Mutating a minibinder against a bacterial enamine/imine deaminase

The target is a bacterial enamine/imine deaminase: MKKVISTDLAPKAIGPYSQGIMVGDLIFLSGQIPVDPATGEIVTGDDPIVTQTHQSMNNVKNILESQGLSFNNVIKSTVFITDMNDFPKVNEAYAQYFQGTYPARSCVQVGKLPKGALVEVEVVAHK

The starting design is an 83-residue minibinder: SKKRRKRIKEFARRNRKAEKNFRKRLRKAGKNPKRIRKLFKYFVSRLLLRARSYKSPKVRKEAFRLVRKYARLVRKALRRRSR

Predicted complex (target, then binder):
Amino acid sequence: MKKVISTDLAPKAIGPYSQGIMVGDLIFLSGQIPVDPATGEIVTGDDPIVTQTHQSMNNVKNILESQGLSFNNVIKSTVFITDMNDFPKVNEAYAQYFQGTYPARSCVQVGKLPKGALVEVEVVAHK
Amino acid sequence: SKKRRKRIKEFARRNRKAEKNFRKRLRKAGKNPKRIRKLFKYFVSRLLLRARSYKSPKVRKEAFRLVRKYARLVRKALRRRSR
């Protein structure tokens, strides 16, 4: 039995997908591009890849917290980037959200991400 | 530099969008103090994150100004039109 997860503190689903789905103790989140829910726009800054990685991770954080969970509950993450040369900066920002054991992870370079995002983060969590 | 000035203008534009959204959500919260305080904390945290994206004293100064503006809006929402 699937349950839909949705919070106003992360970007709303704007297509044929759910922000997250819970089945038993497993939680699957949609990929989080670095949209700031307050503005509806991809974040920018002096170092856009760092800023965007933090925003994607904050979007994941807010969805997890809406379910009483934290990054300690994440068992798999998938990181999509548009330029593998960004991986060290993405890694540095990403690592700051975990304590103790890191989840299993894939990081892949893709041709393009929605809205011109530089990074997207998708997680699977366990209650 | 031209790049820095462009980013400061983007900061201002994004803050105007966020403020419009904040005012809209504030109206929907009515006079519920818990909802209003939650909205304030949320929008201030987003504002400060946006400001940290730039290494600029000017951006930081503007962020403080806007935090005070949001605080005034919250006070007005808690006090206005209980009549």

However plausible they look, the structures and binding effects described here are computed, not measured.

What does K55N do in the loop after the binder's second helix? It is predicted to be neutral, and the starting sequence remains the working design. Lys55 hydrogen-bonds through its backbone to the target's Asp46, whereas asparagine only grazes that residue, so the bond appears dispensable.

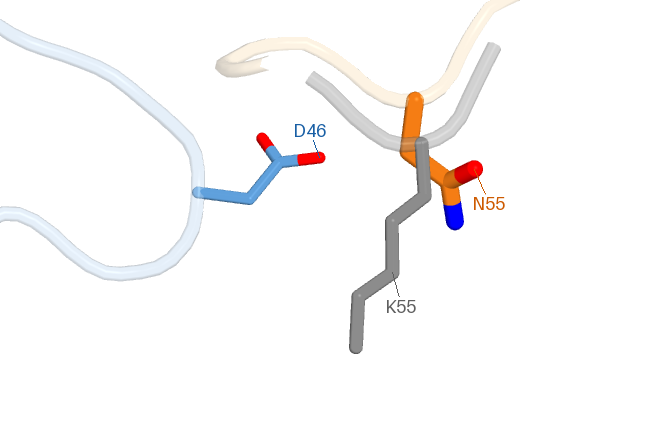
K55N beside target Asp46, with the old side chain in gray, the new one in orange and the target in blue. In every panel, a dashed line is a polar contact in that particular model; some don't hold up in repeat predictions, and the text doesn't count them.

How does S53A, at the end of the second helix, fare? Predicted affinity is higher, and this variant becomes the working design. Like serine, alanine rests against target Thr51 and shares a backbone hydrogen bond with target Asp46. The binder's Arg14 newly touches target Thr44, but the contacts at the mutated position do not explain the gain.

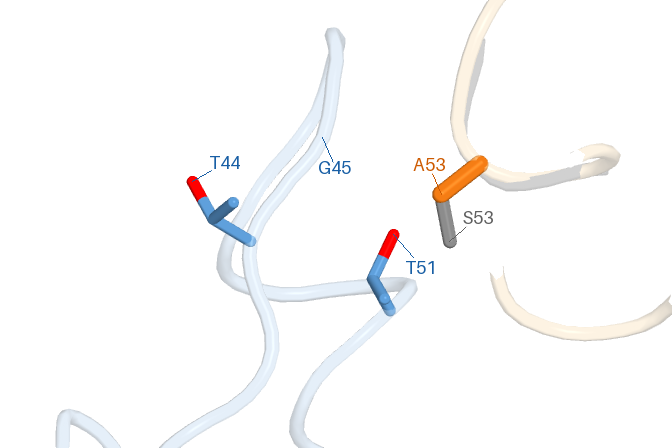
S53A with target Thr44, Gly45 and Thr51.

What happens when K55A shortens the loop's lysine? Predicted affinity hardly moves, so Lys55 stays. Alanine keeps the hydrogen bond to target Asp46, as it can when the bond comes from the backbone rather than the side chain.

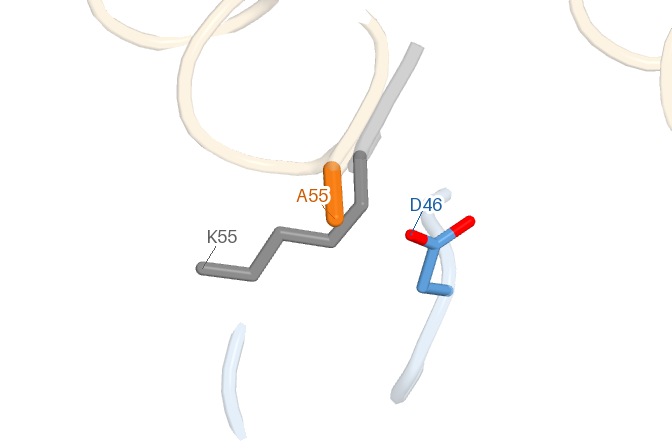
K55A next to target Asp46.

What about E10G and K17R together in the first helix? The pair is computed to be neutral and is not kept. Glycine removes a negative charge near the target's Glu41, arginine preserves lysine's salt bridge to it, and binder Arg14 now also leans on it. The charges look better matched, yet no clear benefit follows.

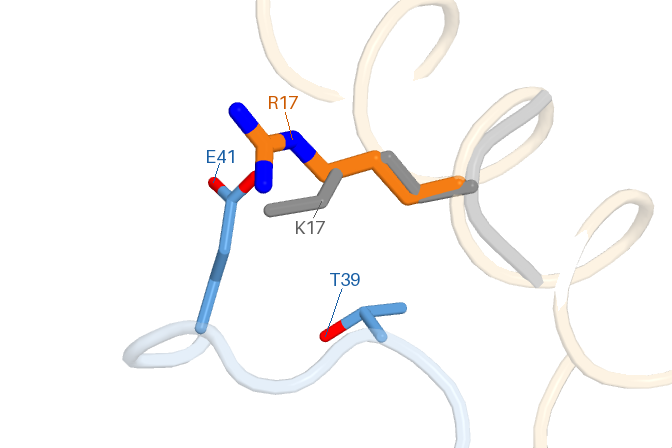
K17R with target Thr39 and Glu41.

How does the complex respond to N21D in the first helix plus Y42R in the second? The variant is predicted to be strongly deleterious and is dropped. Asn21 had hydrogen-bonded to the backbone of target Pro37 and Ala38, and Tyr42 had rested on target Leu9; now no reliable binding arrangement emerges. Aspartate cannot donate a hydrogen bond as asparagine does, and arginine is a poor match for leucine, so either mutation could be responsible.

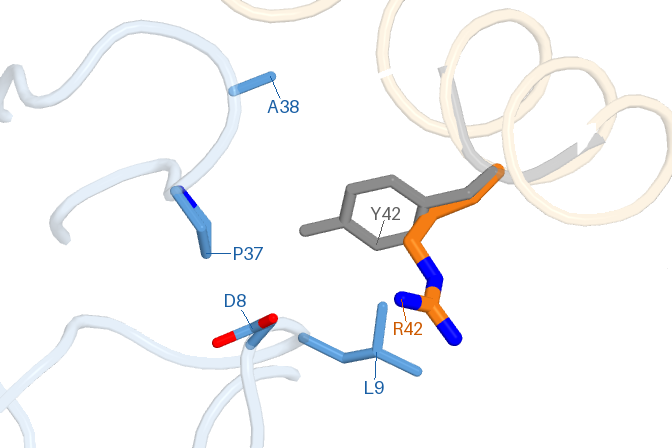
Y42R, laid onto the earlier design's pose, with target Asp8, Leu9, Pro37 and Ala38.

What comes of A18F in the first helix? It is predicted to destabilize the complex severely, and Ala18 stays. The alanine sits directly against target Ala38, while the phenylalanine variant cannot be placed on the target with confidence. A space that fits a methyl group probably has no room for a ring.

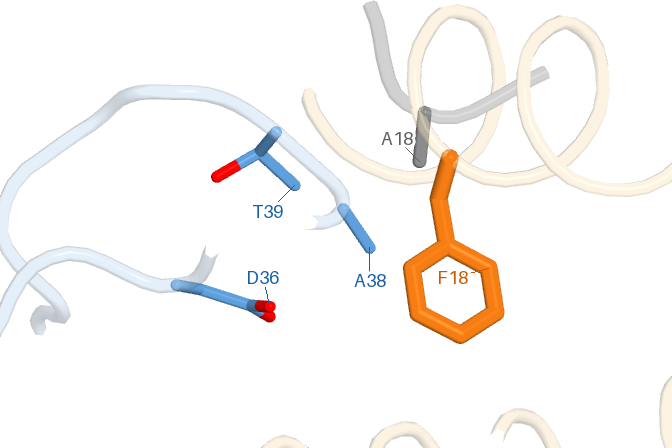
A18F with target Asp36, Ala38 and Thr39.

And R46Q, in the second helix? Predicted affinity is much higher, and the mutation joins the working design. Arginine had formed a salt bridge with target Asp36, touched Ala38 and hydrogen-bonded to Gln55; glutamine hydrogen-bonds to both Asp36 and Gln55. Elsewhere, binder Arg25 and Arg35 gain salt bridges to target Asp8 and binder Tyr42 reaches target Asn62, while some packing against target Thr39, Thr44 and Asp46 disappears. The shorter side chain may let the whole binder settle differently.

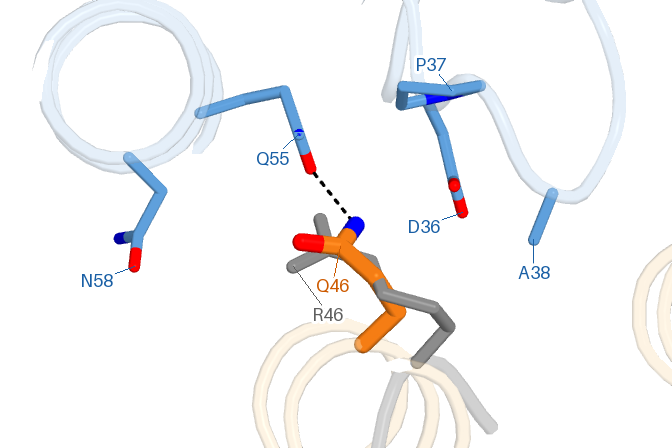
R46Q among target Asp36, Pro37, Ala38, Gln55 and Asn58.

What is the effect of Y54D in the binder's loop? It is computed to be highly unfavorable and is discarded. Tyrosine lies against target Gly45, whereas aspartate brings a negative charge close to target Asp46, making repulsion a likely cause. Binder Asn21 also loses its hydrogen bond to the backbone of target Pro37.

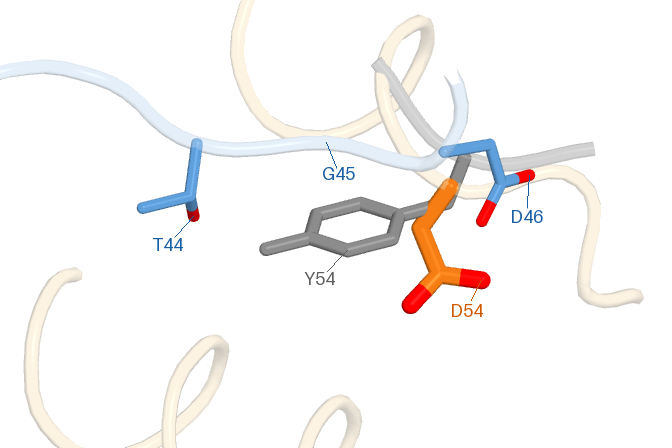
Y54D with target Thr44, Gly45 and Asp46.

Back in the second helix, how does Q46Y do? Predicted affinity is far lower, so Gln46 remains. Tyrosine trades glutamine's hydrogen bonds for others with the target's Asn59, Asn62 and Leu9 backbone, and presses against Pro37, Gln55 and Asn62. Its helix also gains contacts with target Asn58 and Glu65. In the first helix, however, binder Arg14 lets go of target Glu41 and Ile42, and binder Ala18 leaves target Ala38. The bulky ring seems to engage one helix at the other's expense.

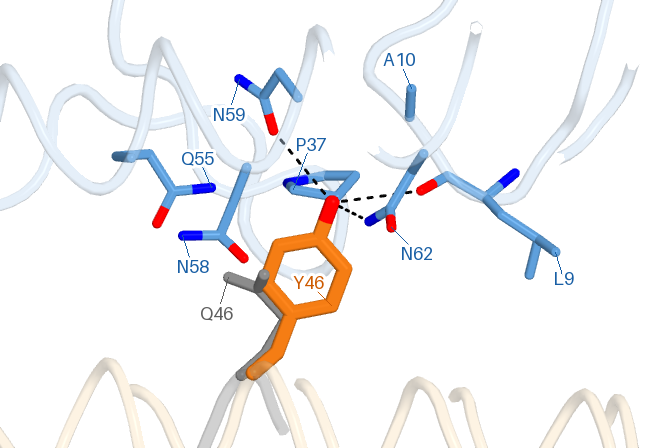
Q46Y with target Leu9, Pro37, Gln55, Asn59 and Asn62.

What does R7S change, early in the first helix? It is predicted to be neutral and is not carried forward. Arginine's salt bridge with target Asp46 gives way to a faint contact, while binder Leu49 picks up target Asn58. That salt bridge does not appear essential.

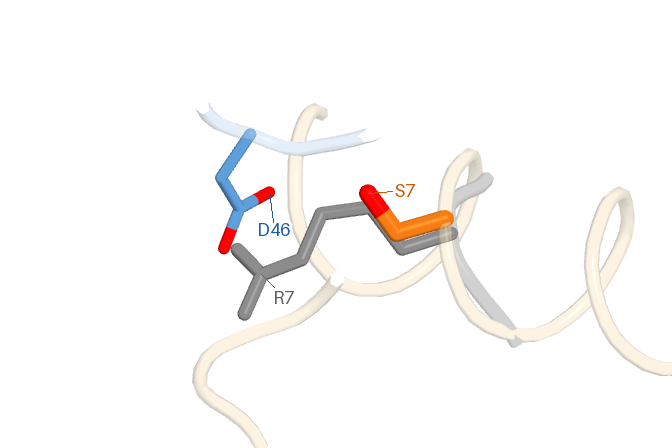
R7S near target Asp46.

What follows from pairing F40G with Y42F in the second helix? Together they are predicted to stabilize the complex, and both enter the working design. Position 40 has no lasting target contact before or after. Phe42 keeps tyrosine's nonpolar contacts with target Leu9 and Pro37 but leaves Asn62. Binder Leu49 gains target Asn58, and binder Asn21 loses its bond to target Pro37. Phenylalanine plausibly suits this greasy patch, but the credit cannot be assigned to either mutation alone.

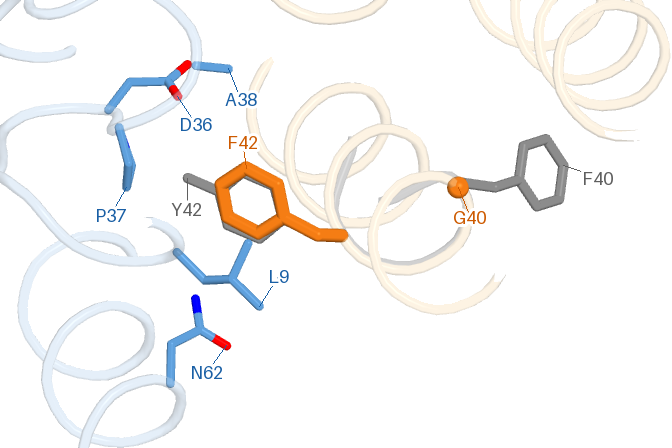
Y42F and F40G with target Leu9, Asp36, Pro37, Ala38 and Asn62.

How about L73A in the third helix? Predicted affinity is essentially unchanged, and Leu73 is retained. Neither side chain steadily touches the target. New contacts elsewhere, from binder Arg25 to the backbone of target Pro37 and from binder Gln46 to target Ala38, bring no evident advantage.

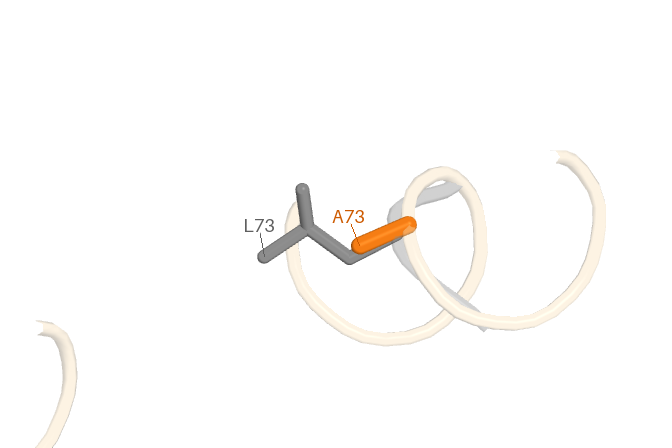
L73A, with no target residue near enough to be drawn.

What does the loop make of Y54R? The mutation is computed to be neutral, so Tyr54 stays. Arginine maintains the contact with target Gly45, adding a hydrogen bond to Thr44 and a salt bridge to Asp46. Meanwhile, binder Leu49 loses its packing against target His54 and Gln55, which may offset those additions.

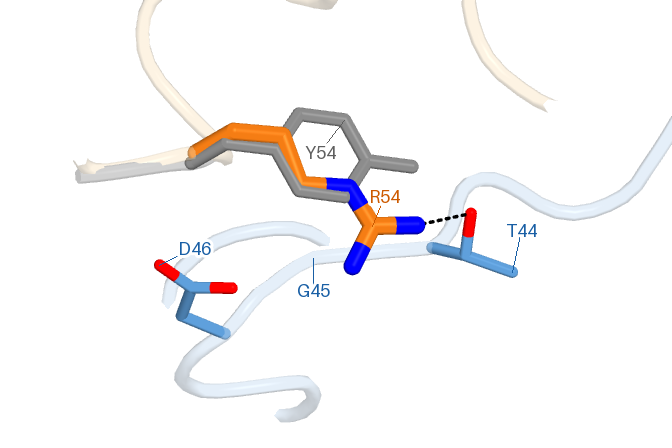
Y54R with target Thr44, Gly45 and Asp46.

Where does F42L, in the second helix, leave the design? Predicted affinity is about level, and Phe42 is kept. Leucine still meets target Leu9 but no longer reaches Pro37. Binder Gln46 now nestles against target Asp36, Pro37 and Ala38, perhaps compensating, while binder Leu49 slips off target Asn58.

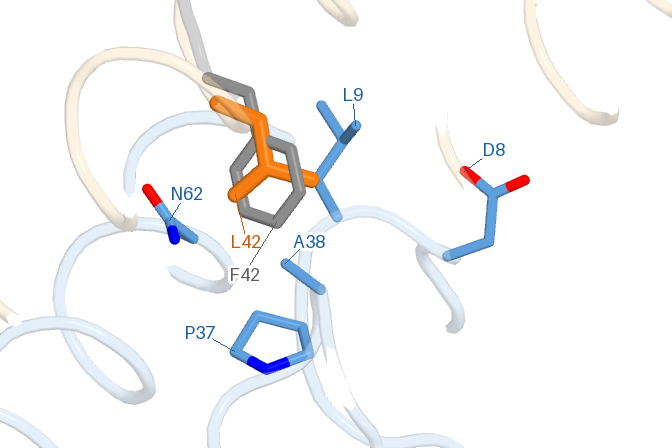
F42L with target Asp8, Leu9, Pro37, Ala38 and Asn62.

What if A53S restores the original serine? The reversal is predicted to be neutral, and the working design keeps Ala53. Both residues touch target Thr51 and make the backbone bond with target Asp46. Alanine's earlier advantage does not reappear, so it may depend on the surrounding sequence or be less firm than it first looked.

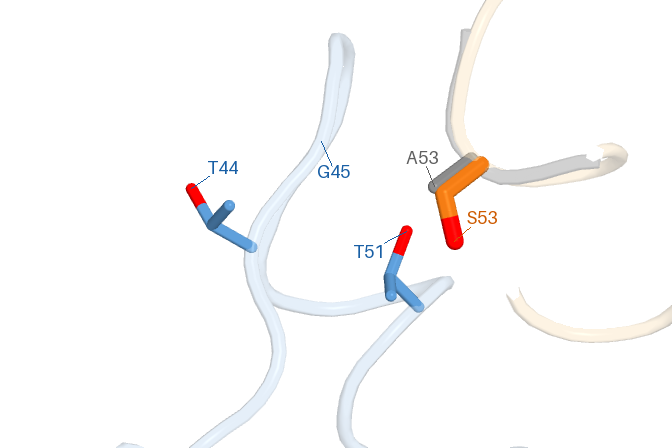
A53S with target Thr44, Gly45 and Thr51.

How does Q46L compare in the second helix? It is computed to be neither favorable nor unfavorable, and is not adopted. Leucine replaces the hydrogen bonds to target Asp36 and Gln55 with nonpolar contacts to Pro37 and Ala38. Since arginine and tyrosine both fare much worse than glutamine, moderate size may matter more here than polarity.

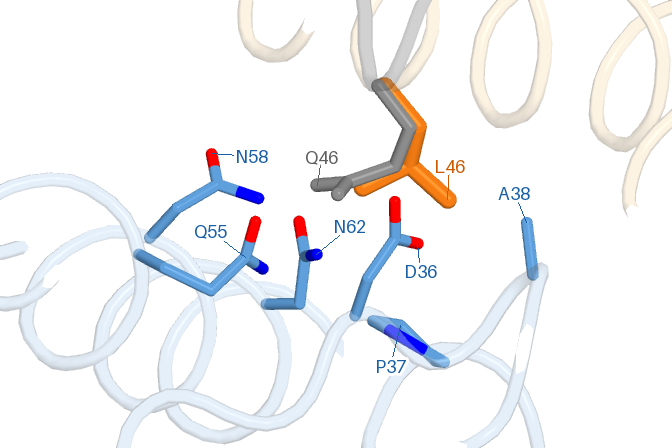
Q46L among target Asp36, Pro37, Ala38 and Gln55.

What results from R7N in the first helix combined with A53K in the second? The variant is predicted to destabilize the complex greatly and is set aside. Asn7 hydrogen-bonds to target Asp46 in place of a salt bridge. Lys53 keeps alanine's contacts and extends onto target Val43 and Thr44, but binder Leu49 loses target His54 and binder Tyr54 loses target Gly45. The earlier tolerance of R7S points toward crowding by lysine, although neither mutation is tested alone.

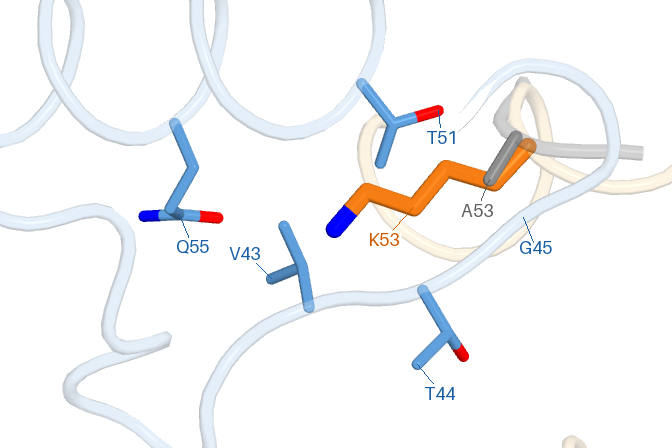
A53K with target Val43, Thr44, Gly45, Thr51 and Gln55.

The best design overall carries F40G, Y42F, R46Q and S53A, with a confidently modelled interface and much higher predicted affinity than the start: SKKRRKRIKEFARRNRKAEKNFRKRLRKAGKNPKRIRKLGKFFVSQLLLRARAYKSPKVRKEAFRLVRKYARLVRKALRRRSR

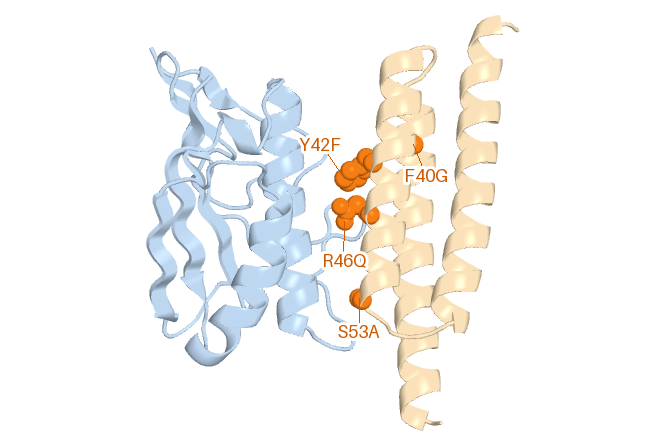
The final complex, with the target in pale blue, the binder in pale orange and the side chains that differ from the start as orange spheres.

What, then, does this target want? The predictions favor a close fit around its Asp36, Pro37 and Ala38. On the binder, that means a small residue at position 18, a medium-sized glutamine or leucine at 46, and a nonpolar phenylalanine or leucine at 42 against target Leu9. Binder Asn21 bonds to the backbone of target Ala38, binder Leu49 lies along the target's helix, and alanine or serine at binder position 53 fits against target Thr51.

Around this core, the modelled binder meets acidic residues with basic ones: its Arg13, Arg14 and Lys17 pair with target Glu41, its Arg25 and Arg35 with target Asp8, and its Arg50 with target Asp36. Salt bridges to target Asp46 appear optional. The predictions argue against a negative charge at binder position 54, a large ring at 18, arginine or tyrosine at 46, and the combinations N21D with Y42R and R7N with A53K. They favor side chains that keep both contacting helices seated over those that add contacts in one place while losing them in another.